The target is a PemK/MazF family toxin from a type II toxin-antitoxin system of Nocardia.

Target sequence: MTSAHPDAARPRQGEVWAFAPSIAGRAAPSSLGPDLVLVVSNSRDNAMLPHIAVLPVANAPATDLTVLLEVGDPRPGMTVDVTRGRTIPKRWLVSCEGSVTRKKMREVFAAEVQYRCPEPE

The starting design is a helical minibinder of 70 residues: SERELIERFRKLFIENVENGKMAEAQAASDRISELFDQLPLTEENEEFALRIQREMLAALREYRRRRGIQ

Structure prediction before any mutation:
């Protein structure tokens, strides 16, 4: 069930959105992959800027590089891929599916840190 | 061109942020968003968008840092 978010001008960190790439208001083929994204950029920045940082949400097997969405999150059973981060226009956001839990958002950030962890000296 | 207009509105956004004129900064940002909507989805335009976003974000973060976050 989609959330009736009145406009996508102020997406919040932790929201899962359906998105559709467009040019001049017309749908365009997407190279981003799945139709769902998790917003990971800061909510205050999102409100002021034309683009946001997102991670794909997909029906894909859980791995060391994905985070499983669970009961309490939107789309339980789907996974967040922390290796496929992109910056996309806010205008591509179509409908809000809800927000992940705070616990889940911490898991996502932890997985991103692990993915980008510096090599031991 | 759309890129040239985006650059002009980016400069206006940054100037307004530096002067604390957030409503005017928001208006410039909205114009940038509209202009990006007109650009083809090419690798070059994605790189351009990333560069514009980074510059705008840097200005917002510097402004908030100087003001101690309101």
């Amino acid at each position: 069930m989609t959330s009736a978010h009145p406009d996508a001008a102020r997406p919040r960190q932790g929201e899962v959105w359906a998105f559709a790439p467009s040019i001049a208001g017309r749908a365009a083929p997407s190279s981003l992959g799945p139709d769902l994204v998790l917003v990971v950029s800061n909510s205050r920045d999102n409100a002021m800027l034309p683009h946001i940082a997102v991670l794909p949400v997909a029906n894909a097997p859980a791995t060391d590089l994905t985070v499983l969405l669970e009961v309490g999150d939107p789309r339980p059973g789907m996974t967040v891929d922390v290796t496929r981060g992109r910056t996309i226009p806010k205008r591509w956001l179509v409908s809000c599916e809800g927000s992940v839990t705070r616990k889940k958002m911490r898991e996502v950030f932890a997985a991103e840190v692990q993915y980008r962890c510096p090599e031991p000296e | 061109s759309e890129r040239e207009l985006i650059e002009r509105f980016r400069k206006l956004f940054i100037e307004n942020v530096e002067n604390g004129k957030m409503a005017e900064a928001q208006a410039a940002s909205d114009r940038i968003s509209e202009l990006f909507d007109q650009l083809p989805l090419t690798e070059e335009n994605e790189e351009f968008a990333l560069r514009i976003q980074r510059e705008m974000l840097a200005a917002l973060r510097e402004y908030r840092r100087r003001r101690g976050i309101q």

The site runs along the target from Arg44 and Asp45 through Met48, Leu49 and Pro50 to His51. It also takes in a loop bearing Ile23 and Ala24, along with Thr87, Arg91 and Trp92. Structures and outcomes alike are computed here, not measured. Each design is made from the current lead and compared with it, beginning with the starting sequence.

Were the binder to take on A25S, predicted binding would stay about the same. Alanine and serine at this helix 2 position both only graze target Met48, so the added hydroxyl appears to gain nothing. Ala25 stays.

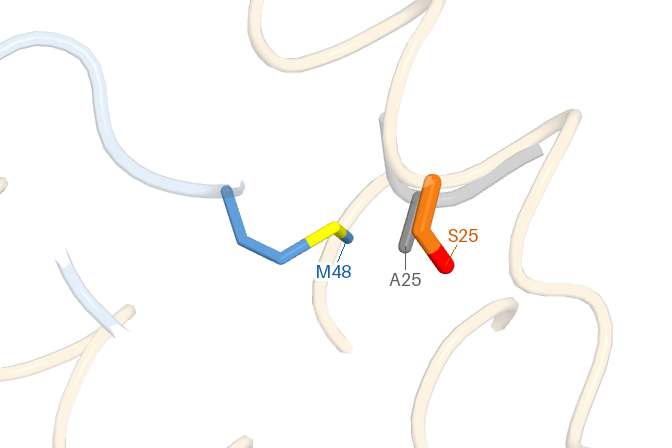
A25S beside target Met48, with the old side chain in gray, the new one in orange and the target's residues in blue. Throughout, dashed lines are the polar contacts of just the one model drawn; the discussion ignores those that don't recur across predictions.

The binder bearing S33N is predicted to engage the target far less tightly than the current lead. Its Ser33, in helix 2, lightly brushes target Pro50 and Arg91. Asparagine may fit this space poorly, but the design cannot be placed reliably on the target, so the cause stays open.

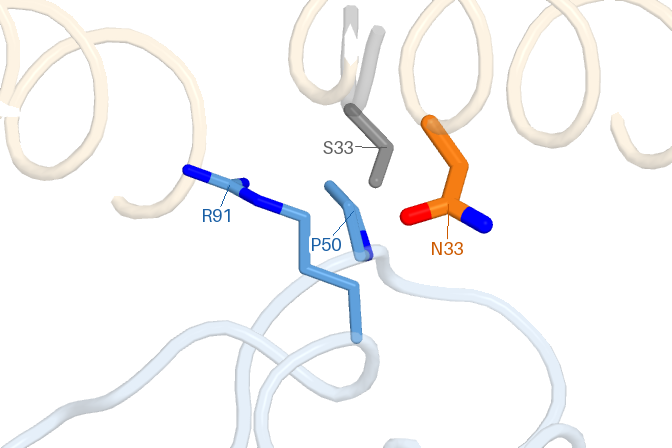
S33N with target Pro50 and Arg91.

Introduced into the binder, L41A/Q53E gives a predicted affinity that is severely compromised. Binder Leu41, in a loop, rests against target Ile23 and Trp92, while Gln53 in helix 3 lies against target Leu49 and His51 and hydrogen bonds to the His51 backbone. Alanine removes hydrophobic bulk, and glutamate trades a hydrogen bond donor for a charge. Either could explain why no dependable binding mode emerges.

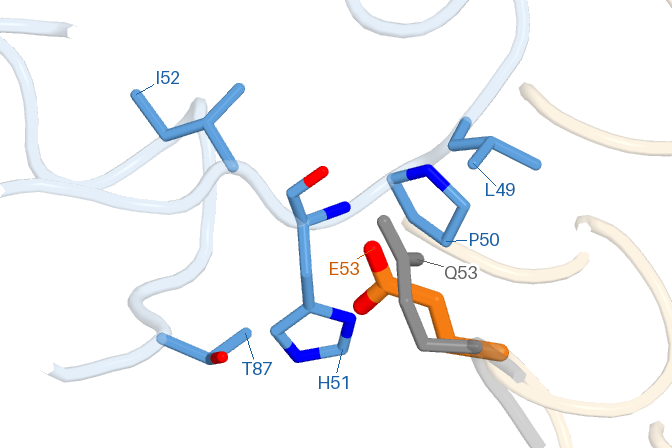
Q53E among target Leu49, Pro50, His51, Ile52 and Thr87.

As for the S33E/L39I design, it is modelled to bind worse. Binder Glu33 now presses against target Pro50 and Arg91 and forms a salt bridge with the arginine, while loop position 39 skims target Ile23 as before. These contacts look favorable and do not explain the loss.

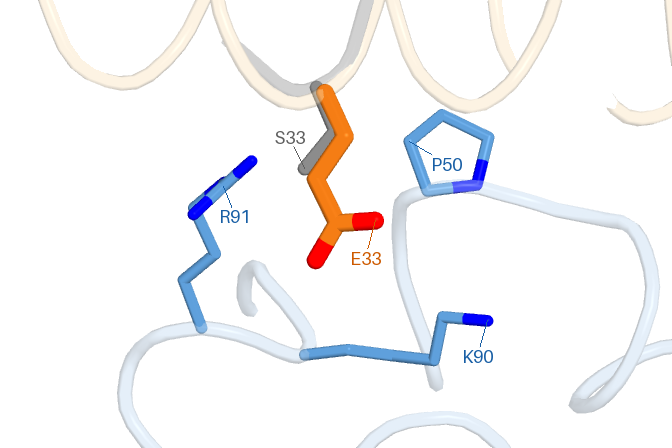
S33E with target Pro50, Lys90 and Arg91.

Were the binder to adopt E34D/L41I, the expected result would be improved binding. In helix 2, Glu34 hardly meets target Arg91, whereas the shorter Asp34 forms a salt bridge with it, and binder Asp37 stops leaning on that arginine. Ile41 keeps the binder loop's hydrophobic contact with target Ile23 and Trp92. The salt bridge is a plausible cause, though neither replacement is tested alone. Both are carried forward in the new lead.

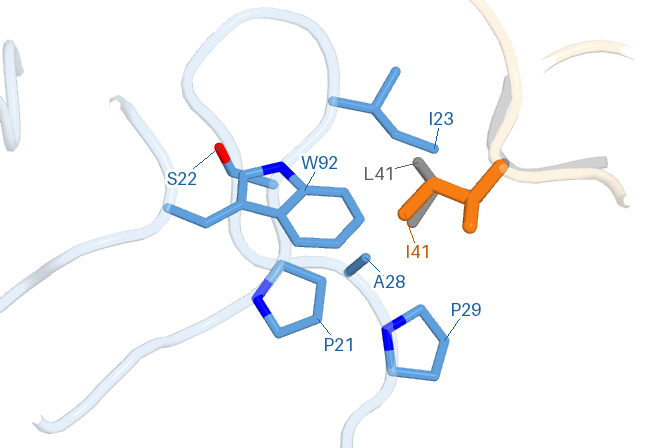
L41I with target Ile23, nearby loop residues and Trp92.

With F13G/L50G, the binder is computed to hold the target far less tightly than the current lead. Phe13 reaches from binder helix 1 to target Leu49, and Leu50 in helix 3 makes only marginal contact with target Thr87 in this lead. Glycine removes both side chains and tends to destabilize helices, so the lack of a credible complex could reflect damage to the fold as well as the interface.

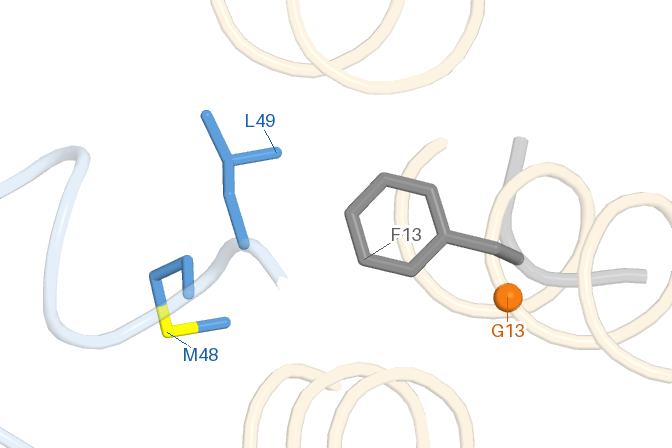
F13G opposite target Met48 and Leu49.

Placed in the binder, D34E/L39V gives a lower predicted affinity. Back as glutamate, binder residue 34 loses its salt bridge to target Arg91, and binder Asp37 settles against that arginine again. Val39, like the leucine before it, only skims target Ile23. This supports a preference for aspartate at 34, although the valine may share the blame.

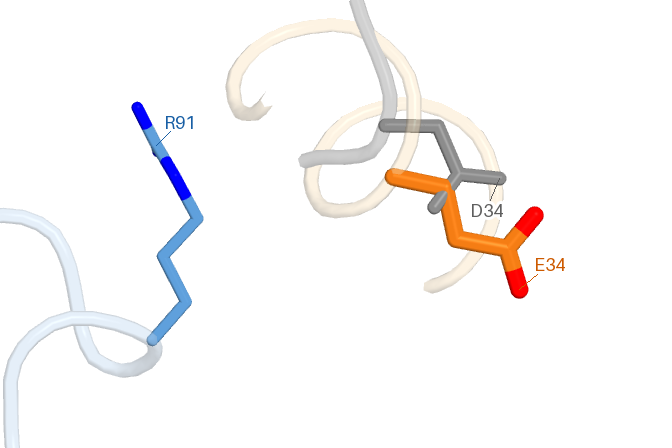
D34E near target Arg91.

The L50R design, for its part, is predicted to bind better. Where leucine scarcely reaches target Thr87, arginine lies against it. The longer side chain probably spans the gap from helix 3 more easily, and its polar tip may suit the surroundings of a threonine. This design becomes the current lead.

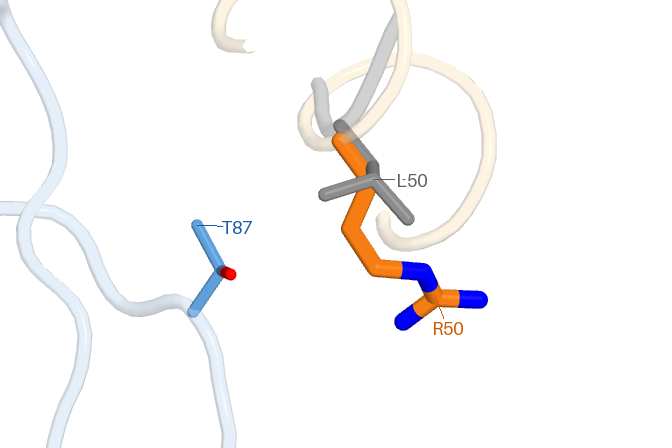
L50R beside target Thr87.

Were the binder to take on R61Y/R64Y, computed binding would be essentially unchanged. Both helix 3 arginines form salt bridges with target Asp45, and Arg64 also lies against target Arg44 despite their like charges. Both tyrosines hydrogen bond to Asp45, and Tyr64 keeps the Arg44 contact without the repulsion, while binder Gln53 loses its packing against target Leu49. Gains and losses seem to cancel, and the arginines stay.

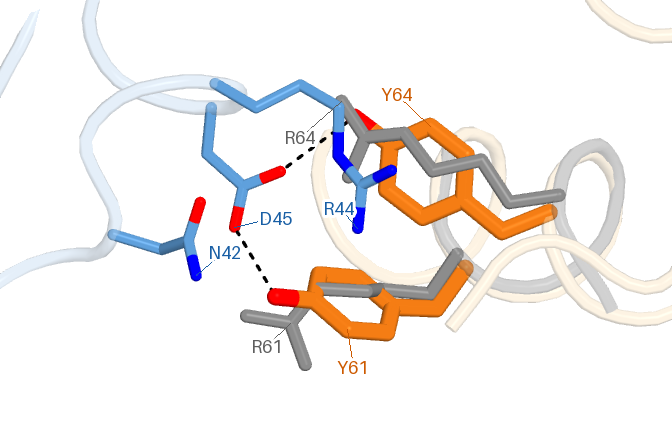
R61Y/R64Y with target Asn42, Arg44 and Asp45.

The binder carrying L60I/R64K is expected to engage the target far less tightly than the current lead. In helix 3, Ile60 still covers target Met48 and Leu49, and binder Phe13 gains contact with Met48. Lys64, however, loses the salt bridge to target Asp45 and the packing against target Arg44 while remaining near its positive charge. That uncompensated repulsion is a likely contributor.

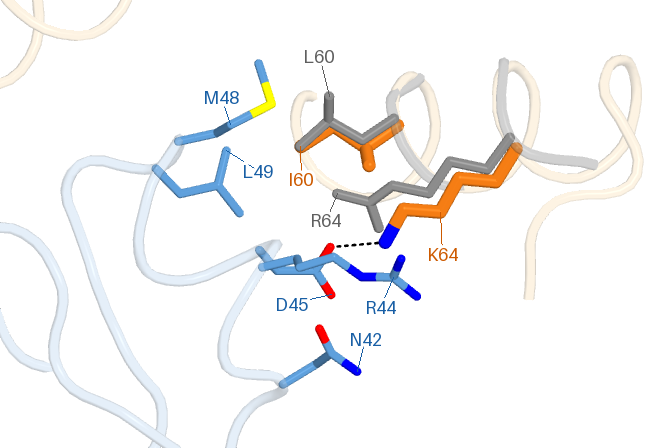
L60I/R64K with target Arg44, Asp45, Met48 and Leu49.

Introduced together, F36W/R50E gives a reduced modelled affinity. Trp36 in binder helix 2 meets target His51 as phenylalanine does, and binder Ser33 gains contact with target Arg91, but Glu50 largely lets go of target Thr87. The loss fits the idea that position 50 benefits from arginine's reach, though the bulkier tryptophan may also carry a cost.

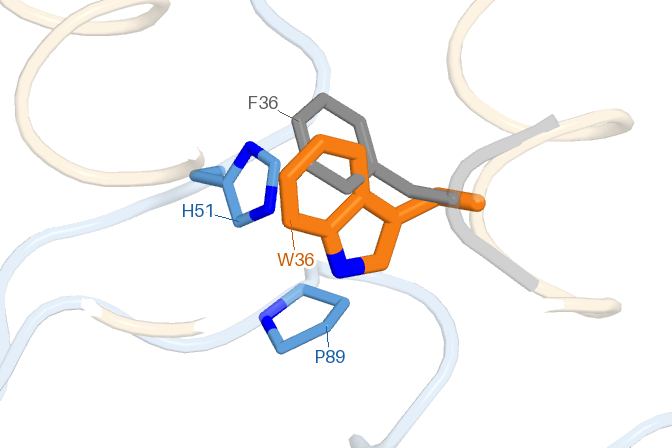
F36W with target His51 and Pro89.

For the S29D/Q38V design, the prediction is much worse binding. In helix 2, Ser29 hydrogen bonds to the backbone of target Met48, whereas Gln38 only brushes target Ile23 and Ala24 in the current lead. Aspartate cannot donate a hydrogen bond as serine can, which makes it the likelier culprit, but the paired replacements and an uncertain placement leave this unproven.

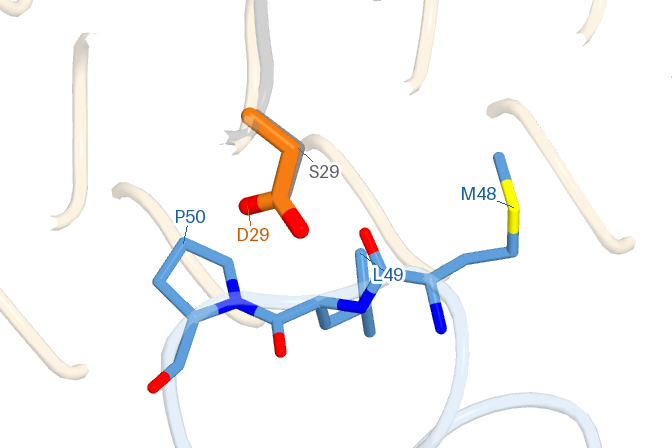
S29D, laid onto the earlier design's pose, with target Met48, Leu49 and Pro50.

Were the binder to acquire Q26M/M56Y, the predicted result would be a large loss of binding. Gln26 in helix 2 sits against target Met48, and Met56 in helix 3 fits over target Leu49 and Pro50. A rigid tyrosine ring may not fit where flexible methionine does, but there is no trustworthy complex to show which replacement matters.

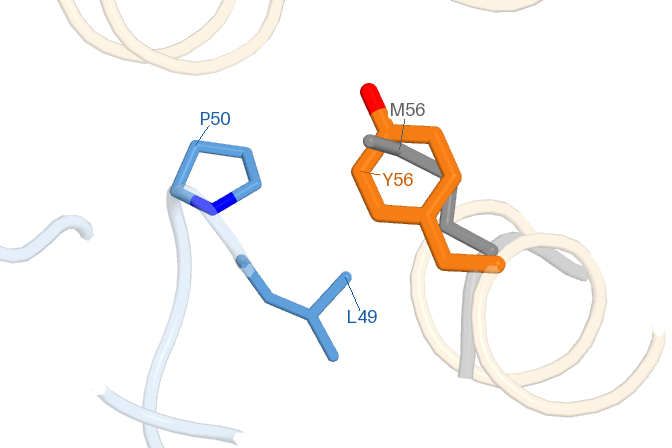
M56Y with target Leu49 and Pro50.

The binder bearing I32F/L57K is modelled to hold the target far more weakly than the current lead. Ile32 in helix 2 contacts target Pro50, and Leu57 in helix 3 contacts target Asp45 and Leu49. Phenylalanine may crowd the proline, and lysine, though it could pair with Asp45, would bring charge next to Leu49. With no settled binding mode, both readings are tentative.

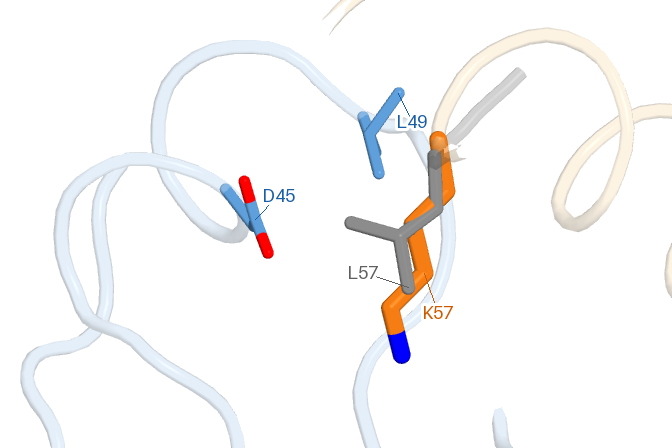
L57K with target Asp45 and Leu49.

Introduced alone, S29P gives a computed affinity that is compromised. Proline rests against target Met48 but gives up the hydrogen bond to its backbone, and it may also strain helix 2. New contacts from binder Phe13 to target Met48 and from binder Ser33 to target Arg91 apparently do not make up for this.

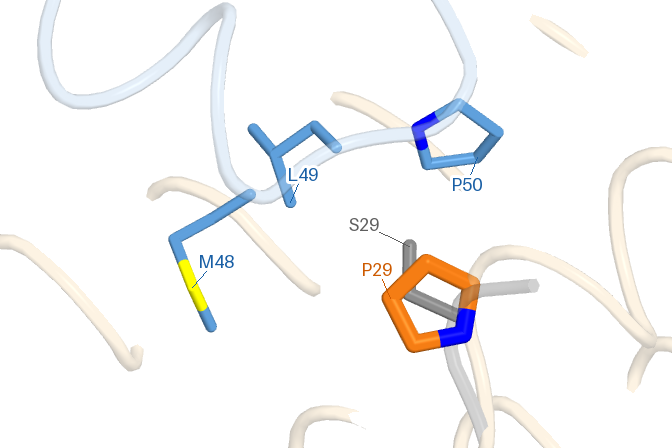
S29P with target Met48, Leu49 and Pro50.

As for R64K by itself, the design is predicted to bind worse. Lysine again stays near the like charge of target Arg44 without packing against it or bridging to target Asp45, so positive charge alone seems insufficient here. The drop is smaller than with L60I/R64K, suggesting that isoleucine at 60 adds a penalty despite keeping its contacts.

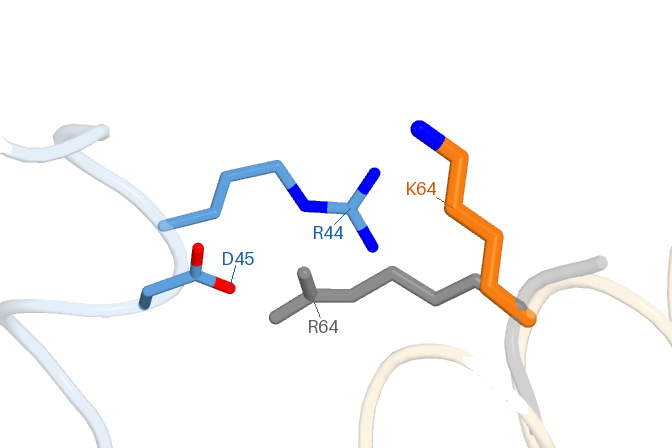
R64K with target Arg44 and Asp45.

Were the binder to take on L60Q, a loss of binding would be expected. Glutamine keeps contact with target Met48 but loses target Leu49, even as binder Phe13 and Met22 close in on Met48 and binder Ser33 meets target Arg91. A polar amide is probably a poor match for this hydrophobic patch.

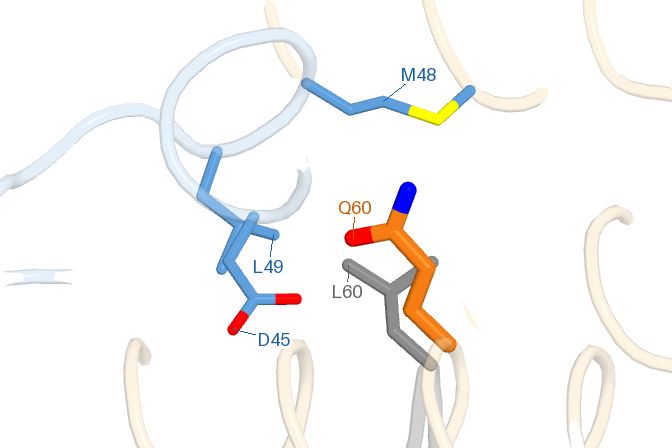
L60Q with target Asp45, Met48 and Leu49.

The binder bearing F36L is predicted to engage the target far less tightly than the current lead. Its Phe36 lies against target His51, and with leucine there the binder finds no convincing position on the target. Since leucine is also hydrophobic, the size or flat face of the aromatic ring probably matters.

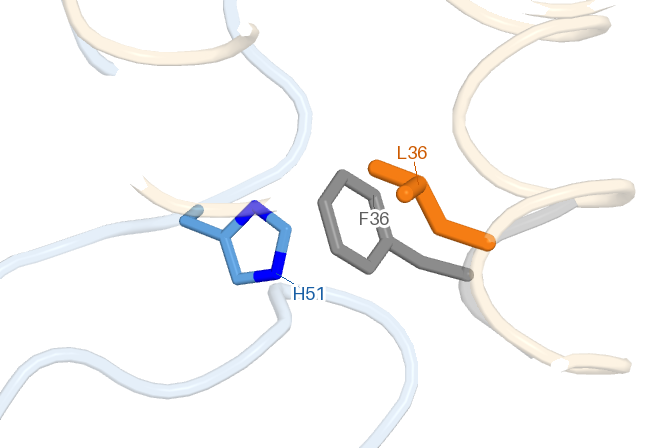
F36L beside target His51.

The best design overall carries E34D/L41I/L50R and is predicted to bind far better than the start, with a confidently modelled interface.

Final sequence: SERELIERFRKLFIENVENGKMAEAQAASDRISDLFDQLPITEENEEFARRIQREMLAALREYRRRRGIQ

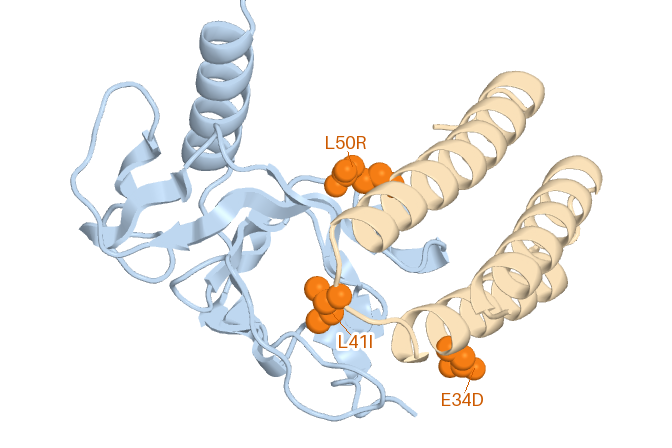
The final complex, with the target in pale blue, the binder in pale orange and the E34D/L41I/L50R side chains as orange spheres.

The predictions favor a closely fitted, mostly hydrophobic cover over target Met48, Leu49 and Pro50, supplied by binder Phe13, Gln26, Ile32, Met56, Leu57 and Leu60. Of these, only Leu60 is tested alone. Beside that cover, they favor an aromatic ring at binder position 36 against target His51, and neutral hydrogen bonding side chains, Ser29 and less certainly Gln53, facing the target backbone.

Around this center, the favored binder offers Asp34 to target Arg91, a branched hydrophobic residue at 41 to target Ile23 and Trp92, and a long Arg50 to target Thr87. Its positions 61 and 64 engage target Asp45, with a pair of arginines or a pair of tyrosines doing about equally well. In the final complex, binder Glu46 also forms a salt bridge with target Arg86 and binder Ala49 meets target His51, both untested. The predictions argue against asparagine at binder position 33, leucine at 36, proline at 29, glutamine at 60 and lysine at 64, and the paired replacements suggest avoiding glycine, new charge or extra bulk in the hydrophobic center.